A tyrosine, grouped with an isoleucine and two phenylalanines, marks a hydrophobic pocket on this archaeal peptidyl-prolyl cis-trans isomerase. Our binder is a 117-residue nanobody, numbered sequentially along its chain. Every structure and binding effect here is computed, so treat each as an informed guess rather than a measurement.

Target sequence: MPIKKGDKIKVEYTGTLEDGKVFDTSEGKPPLEFEVGAGKIIKGFDDAVIGMEKGQEKEIKLEPKDAYGDPNPQLVKKVPKDKLPQGQDPKPGMVLALGTPDGQQIPARITEVGDNDITIDLNHPLAGKTLTFKIKVV

Starting nanobody: QVQLVESGGGLVQPGGSLRLSCAASRSISILDTVGWYRQAPGKERESVASHFYGGATYYADSVKGRFTISRDNAKNTVYLQMNSLKPEDTAVYYCTTAHVLYTGPSWGQGTQVTVSS

Co-folded model of the target and the binder:
């Protein structure tokens, strides 16, 4: 029977970025199990399985609006170097754990290192990314 | 849903060590955020340690230098090594993951750690 909203299904998948790098896979691990259309899985993946049948494979390409959205420019900030933990040598691509005013910790990726400050990006690491998924219903 | 099962809690004397484990029912991606929270009786749940994508870690000031978070993605397991335990560390410890495909975090049932004074 073709998959419809409300079905609980199991899928195998591999997710890749535009450069071919794998960011997640079920290979060698239990399949992903979820209820279709329940809002628990990213929208583009959830929508793509509707109408698939057991054993069927599908490759999909998700633009940011159907995955993690566009990056928010207000989440790109400059931080003075004297606010960084001592003994760190900041480099582009490095990820820091930074505190928020409400006492939580969030990851921040360094995008630039200047003389007196660094530029950090607080967006989800997949924001703005186009994702390719190969999906198999099991 | 990702099911998380914590283990390794128990009764320990001050100065002792415990290693908590958190087994996930599905894969932990290199992009997932994983973490440990704790809740003592009558207190709010607080973040203890987090392991973010790219290898960045966070530790609460009260545990820094004593606790170490790690993960073994091949075994779908997150660990919290707790050394030099103090009575103030007594709490229920919860594992959490924010899996890349899920829209929200998953939480475990918790494991009790008791440090006798």
């Amino acid at each position: 029977m073709p998959i419809k909203k409300g079905d609980k299904i199991k899928v195998e998948y591999t997710g890749t970025l535009e450069d071919g790098k794998v960011f997640d896979t079920s290979e060698g691990k239990p399949p992903l199990e979820f209820e279709v259309g329940a809002g628990k899985i990213i929208k583009g993946f959830d929508d793509a399985v509707i109408g698939m049948e057991k054993g069927q494979e599908k490759e999909i390409k998700l633009e940011p609006k159907d995955a993690y959205g566009d990056p928010n420019p207000q989440l790109v900030k400059k931080v003075p170097k004297d606010k960084l933990p001592q003994g760190q040598d900041p480099k582009p691509g490095m990820v820091l754990a930074l505190g928020t005013p409400d006492g939580q910790q969030i990851p921040a990726r360094i995008t630039e290192v200047g003389d007196n400050d660094i530029t950090i990006d607080l967006n989800h690491p997949l924001a703005g990314k186009t994702l390719t998924f190969k999906i198999k219903v099991v | 849903q990702v099911q998380l099962v914590e283990s390794g809690g128990g009764l320990v004397q001050p100065g002792g060590s415990l290693r908590l484990s958190c087994a996930a029912s599905r894969s932990i991606s290199i992009l997932d955020t994983v973490g440990w929270y704790r809740q003592a009786p009558g207190k709010e749940r607080e973040s203890v340690a987090s392991h973010f994508y790219g290898g960045a870690t966070y530790y609460a000031d009260s545990v820094k230098g004593r606790f170490t978070i790690s993960r073994d993605n091949a075994k779908n397991t997150v660990y919290l090594q707790m050394n030099s335990l103090k009575p103030e560390d007594t709490a229920v410890y919860y594992c959490t993951t924010a899996h890349v495909l899920y829209t929200g975090p998953s939480w475990g049932q918790g494991t009790q750690v008791t440090v006798s004074s």

The nanobody's CDR3 reaches the pocket, formed by target Tyr13, Ile42, Phe45 and Phe133. CDR2 covers target strands around Val95 and Pro107, while CDR1 lies near target Phe23 and Lys29. Substitutions always refer to the binder, and the starting design is the current lead.

## Trial 1

What's the call on isoleucine 28 to phenylalanine with histidine 99 to serine: keep, cut or indifferent? Keep; predicted binding improves, and this becomes the current lead. Ile28 in CDR1 only grazes target Lys29, and His99 in CDR3 grazes target Tyr13 and Asp24. Neither replacement makes a steady contact, and binder Val100 loses its packing on target Asp24, so the contacts leave the gain unexplained.

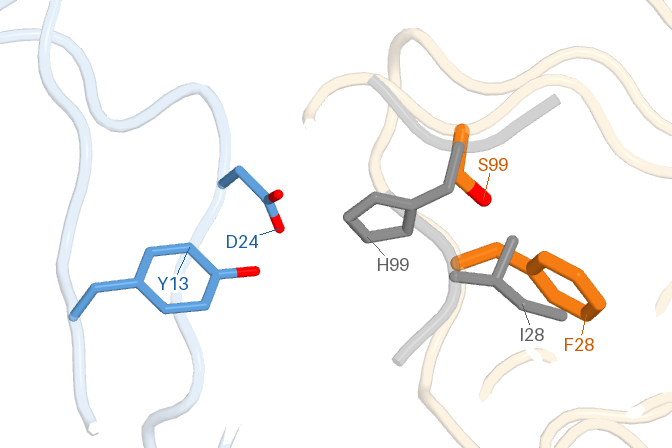
Histidine 99 to serine and isoleucine 28 to phenylalanine, with old side chains gray, new ones orange, and target Tyr13 and Asp24 blue. Dashes in these pictures mark polar contacts in a single prediction; some don't hold up in repeat predictions, and the text doesn't count them.

## Trial 2

Are leucine 31 to tryptophan and threonine 103 to phenylalanine likely to make the binder stickier? No, it is predicted to be far less sticky, with no reliable pose. In the lead, Leu31 rests on target Phe23, Pro125 and Leu126, while Thr103 hydrogen-bonds to the backbone of target Gly39 and Lys40. Either large ring might crowd its site.

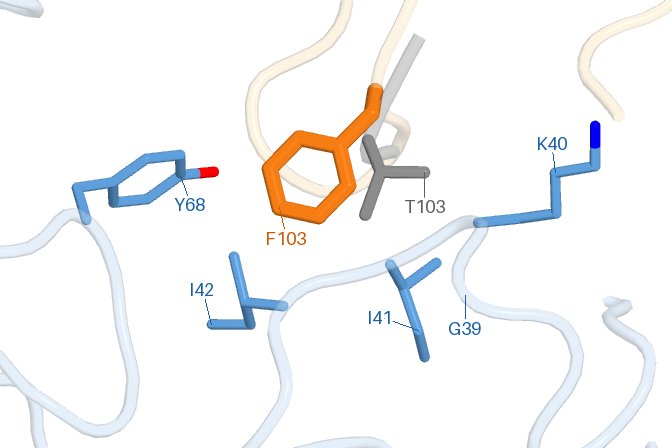
Threonine 103 to phenylalanine near target Gly39, Lys40 and Ile41.

## Trial 3

Do serine 27 to glutamate and phenylalanine 52 to tryptophan make the association less stable? Yes, much less in the prediction, which finds no trustworthy pose. Ser27 lies against target Lys29, and Phe52 in CDR2 nestles among target Ala97, Gln105, Ile106 and Pro107. Glutamate could in principle pair with the lysine, but tryptophan may be too wide for its slot.

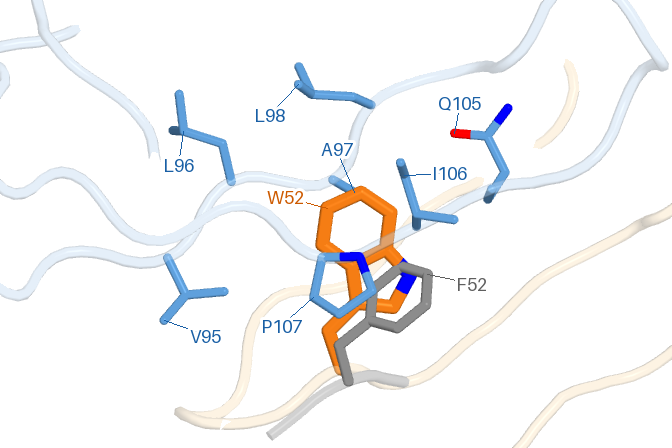
Phenylalanine 52 to tryptophan, overlaid on the earlier pose, near target Ala97, Gln105 and Pro107.

## Trial 4

Should we expect phenylalanine 52 to tryptophan with leucine 101 to alanine to boost binding? No, expect a steep decline and an uncertain pose. Leu101 fills the target pocket, touching all four lining residues and making a backbone hydrogen bond with Ile42. Alanine would leave that space mostly empty, though the tryptophan may share the blame.

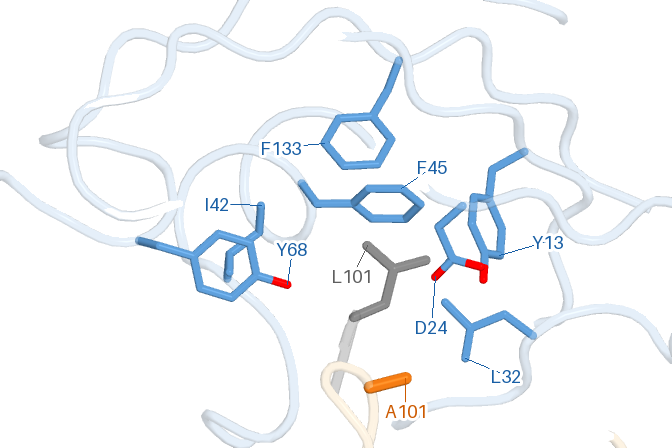
Leucine 101 to alanine among target Tyr13, Ile42, Phe45 and Phe133.

## Trial 5

How do arginine 26 to isoleucine, phenylalanine 52 to tryptophan and tyrosine 58 to asparagine compare with the current lead? They probably underperform it badly, and the modelled placement is unreliable. Isoleucine cannot reproduce Arg26's side-chain hydrogen bonding to target Tyr13, and asparagine lacks the ring Tyr58 lays on target Gln105. Tryptophan 52 is a recurring suspect, but always has company.

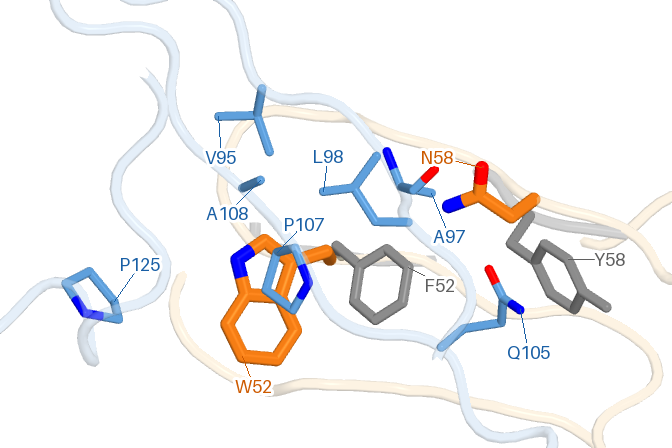
Phenylalanine 52 to tryptophan and tyrosine 58 to asparagine, overlaid on the earlier pose, near target Ala97, Gln105 and Pro107.

## Trial 6

Would we regret ordering serine 27 to glycine, tyrosine 53 to serine and leucine 101 to glutamine? Probably; predicted binding is much worse, with no convincing pose. Glycine drops the side chain beside target Lys29, and serine removes the ring covering target Val95, Pro107 and Pro125. Glutamine offers a polar amide to a greasy pocket, plausibly a further cost.

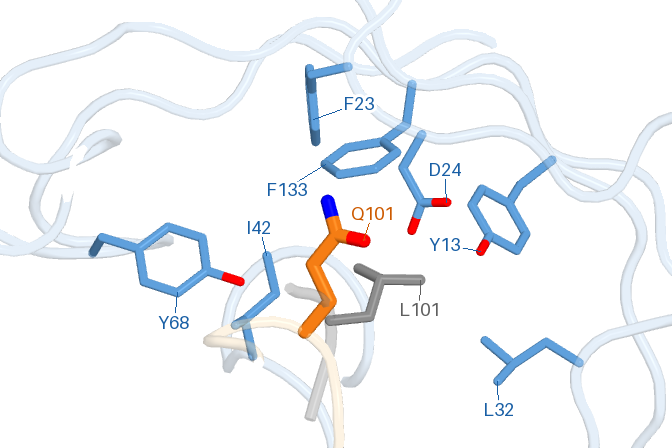
Leucine 101 to glutamine, overlaid on the earlier pose, near target Tyr13, Ile42 and Phe133.

## Trial 7

Keep, cut or indifferent on alanine 56 to valine, tyrosine 58 to glycine and threonine 103 to valine? Keep; predicted binding improves greatly, and all three enter the current lead.

Val56 retains packing on target Val95 and Leu96 and adds Ala97. Gly58 only skims target Gln105, but neighboring binder Tyr59 gains a backbone hydrogen bond to it, perhaps because removing the ring allows a closer approach. Val103, shaped like threonine but nonpolar, gives up the bond to target Gly39 while keeping the backbone bond to Lys40 and packing on Lys40 and Ile41. No substitution can claim the gain alone.

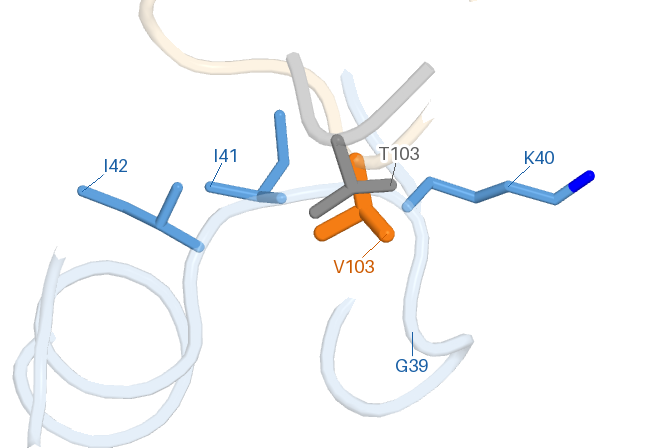
Threonine 103 to valine beside target Gly39, Lys40 and Ile41.

## Trial 8

Will phenylalanine 28 to isoleucine, glycine 58 to phenylalanine and glycine 104 to glutamate make the binder stickier? No, likely far less sticky. Position 28 still just brushes target Lys29, and 104 has no steady contact either way. Phe58 packs on target Gln105, as tyrosine did, and binder Tyr59's backbone bond disappears. This suggests that a ring at 58 obstructs a more useful interaction.

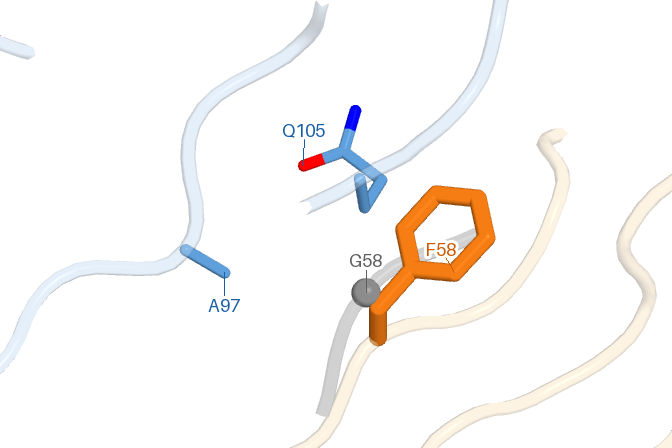
Glycine 58 to phenylalanine beside target Ala97 and Gln105.

## Trial 9

Do serine 27 to threonine and threonine 57 to glycine destabilize the association? Yes, the modelled association is much less stable. Position 27 still packs on target Lys29, and 57 still grazes target Ala97, so the contacts offer no explanation. Glycine might loosen CDR2, but that is conjecture.

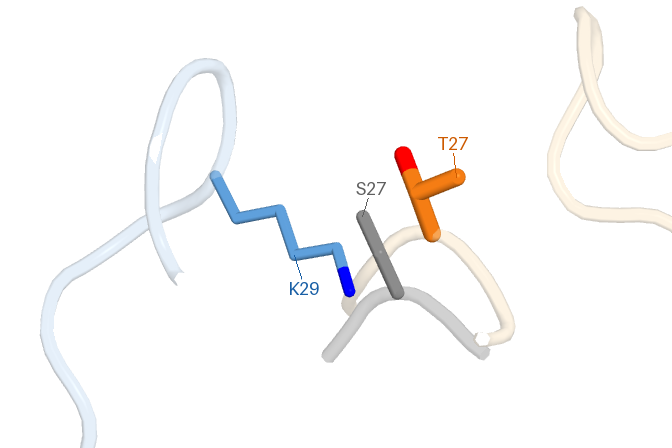
Serine 27 to threonine beside target Lys29.

## Trial 10

Is a boost likely from phenylalanine 28 to aspartate with serine 50 to asparagine? No, expect a sharp decline, with the pose in doubt. Phe28 and Ser50 make only glancing contact with target Lys29 and Gln105, respectively. Losing so little hardly explains the drop; the loops' own shapes may be disturbed.

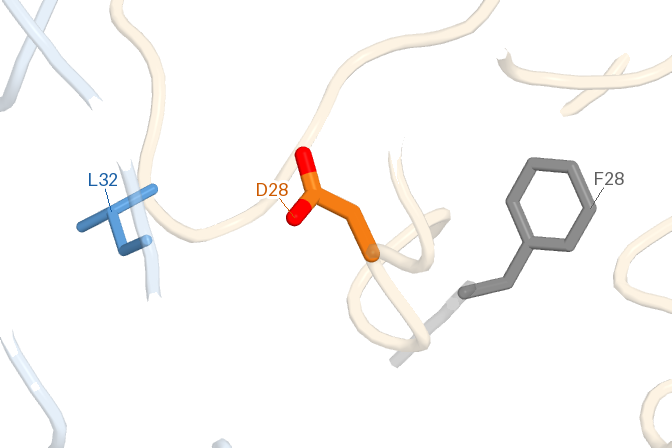
Phenylalanine 28 to aspartate, overlaid on the earlier pose, with target Leu32.

## Trial 11

How does valine 56 to proline with leucine 101 to alanine measure up? It probably falls far short of the current lead, and no dependable pose emerges. Proline constrains the backbone where Val56 meets target Val95, Leu96 and Ala97, and alanine again seems too short for the pocket.

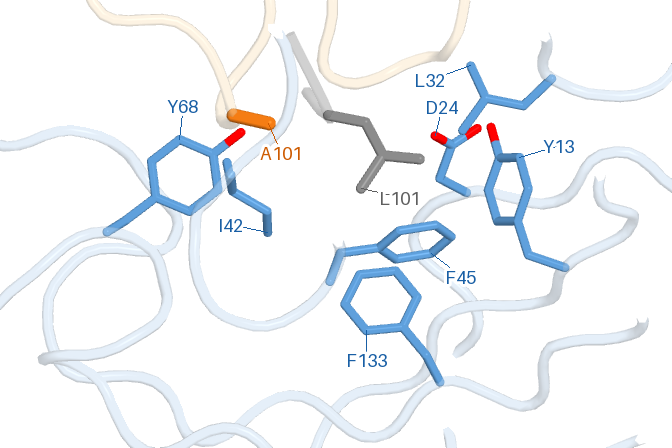
Leucine 101 to alanine, overlaid on the earlier pose, among target Tyr13, Ile42, Phe45 and Phe133.

## Trial 12

Would we regret phenylalanine 28 to leucine, leucine 101 to phenylalanine and tyrosine 102 to asparagine? Probably; predicted binding falls sharply and the placement is uncertain. Position 28 has little contact to lose. Phenylalanine is hydrophobic but may be the wrong shape for the pocket, while asparagine removes the ring resting on target Leu32 and Ile41.

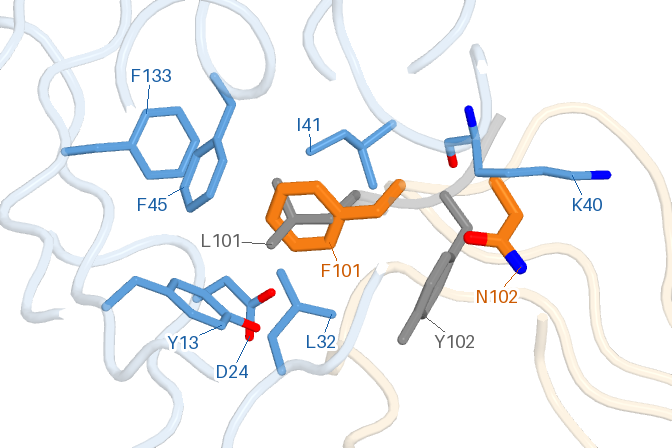
Leucine 101 to phenylalanine and tyrosine 102 to asparagine near target Tyr13, Leu32, Ile41 and Phe133.

## Trial 13

What's the call on phenylalanine 52 to leucine, leucine 101 to valine and valine 103 to alanine? Cut; predicted binding worsens greatly, without a credible pose. All three shrink hydrophobic side chains: 52 beside target Pro107, 101 in the pocket, and 103 against target Lys40 and Ile41. Staying nonpolar apparently isn't enough when this much packing surface goes.

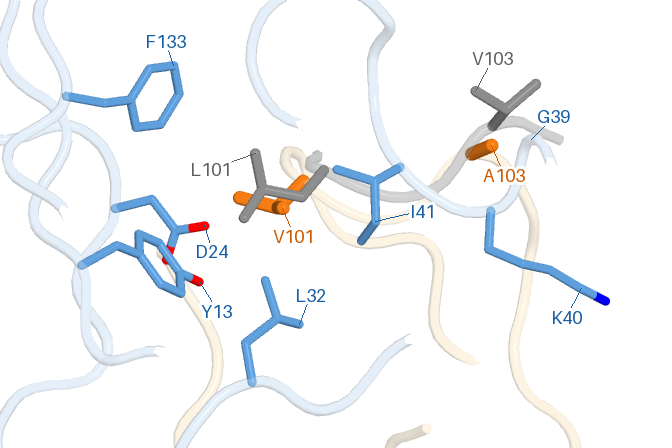
Leucine 101 to valine and valine 103 to alanine near target Tyr13, Lys40, Ile41 and Phe133.

## Trial 14

Are arginine 26 to histidine, phenylalanine 52 to tryptophan and leucine 101 to glycine likely to add stickiness? No, the prediction is far less sticky, with no secure pose. Histidine may not reach target Tyr13 as Arg26 does, tryptophan may crowd the patch around target Ile106, and glycine leaves nothing to fill the pocket.

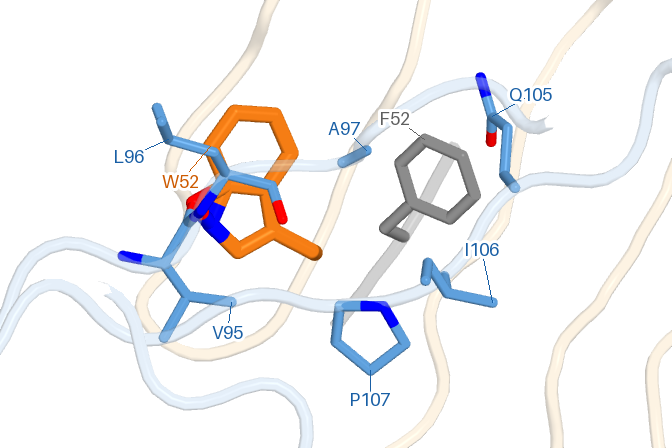
Phenylalanine 52 to tryptophan near target Ala97, Gln105, Ile106 and Pro107.

## Trial 15

Do isoleucine 30 to alanine, serine 99 to tyrosine and glycine 104 to glutamate make the association less stable? No, it is predicted to become more stable, and all three stay. Ile30 brushes target Val22 and Phe23, and Ser99 brushes target Tyr68. None of the new residues holds a steady contact, and binder Val100 loses packing on target Phe23, so the contacts don't reveal the cause. Glu104's presence suggests that it alone does not explain trial 8.

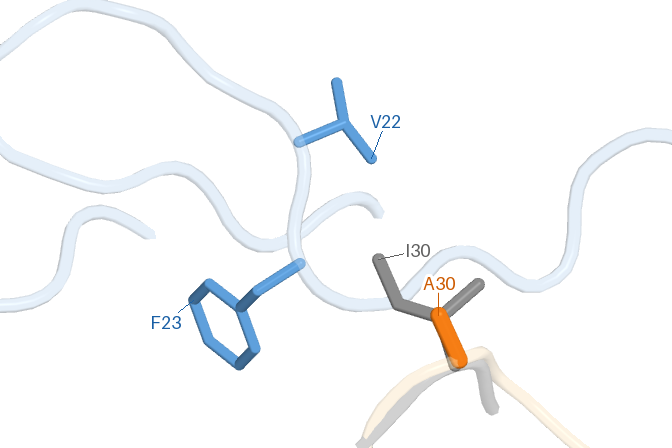
Isoleucine 30 to alanine near target Val22 and Phe23.

## What the target wants

The best design comes from trial 15 and also carries substitutions from trials 1 and 7. It is predicted to bind far better than the start, with a confidently modelled interface.

Final nanobody: QVQLVESGGGLVQPGGSLRLSCAASRSFSALDTVGWYRQAPGKERESVASHFYGGVTGYADSVKGRFTISRDNAKNTVYLQMNSLKPEDTAVYYCTTAYVLYVEPSWGQGTQVTVSS

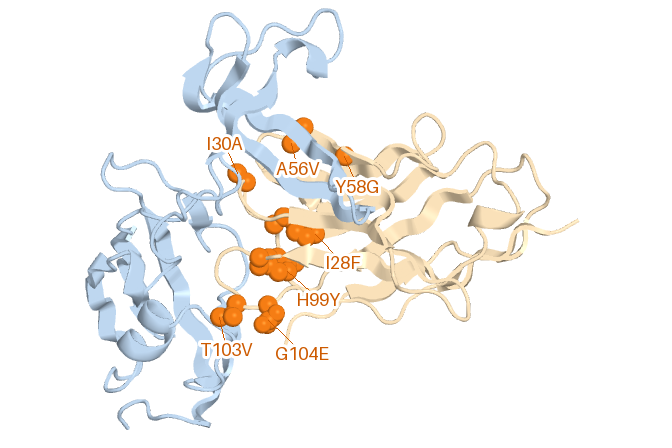
The final complex, with the target pale blue, the binder pale orange and side chains that differ from the start as orange spheres.

In CDR3, the predictions favor Leu101 in the target pocket, flanked by Tyr102 on target Leu32 and Ile41 and a compact Val103. Backbone hydrogen bonds from binder positions 100, 101 and 103 to target Tyr68, Ile42 and Lys40 hold this loop in place.

In CDR2, they favor aromatic Phe52 and Tyr53 around target Pro107, a small hydrophobic Val56 on target Val95 through Ala97, and Gly58, which seems to let Tyr59's backbone reach target Gln105. CDR1 adds polar contacts: Arg26 bonds to target Tyr13 and forms a salt bridge with Asp24, and Ser29 bonds to target Asp24 and Lys29.

The predictions argue against smaller, polar or aromatic replacements for Leu101, resizing Phe52, and putting a ring back at 58. Since every trial combines substitutions, these preferences remain inferences.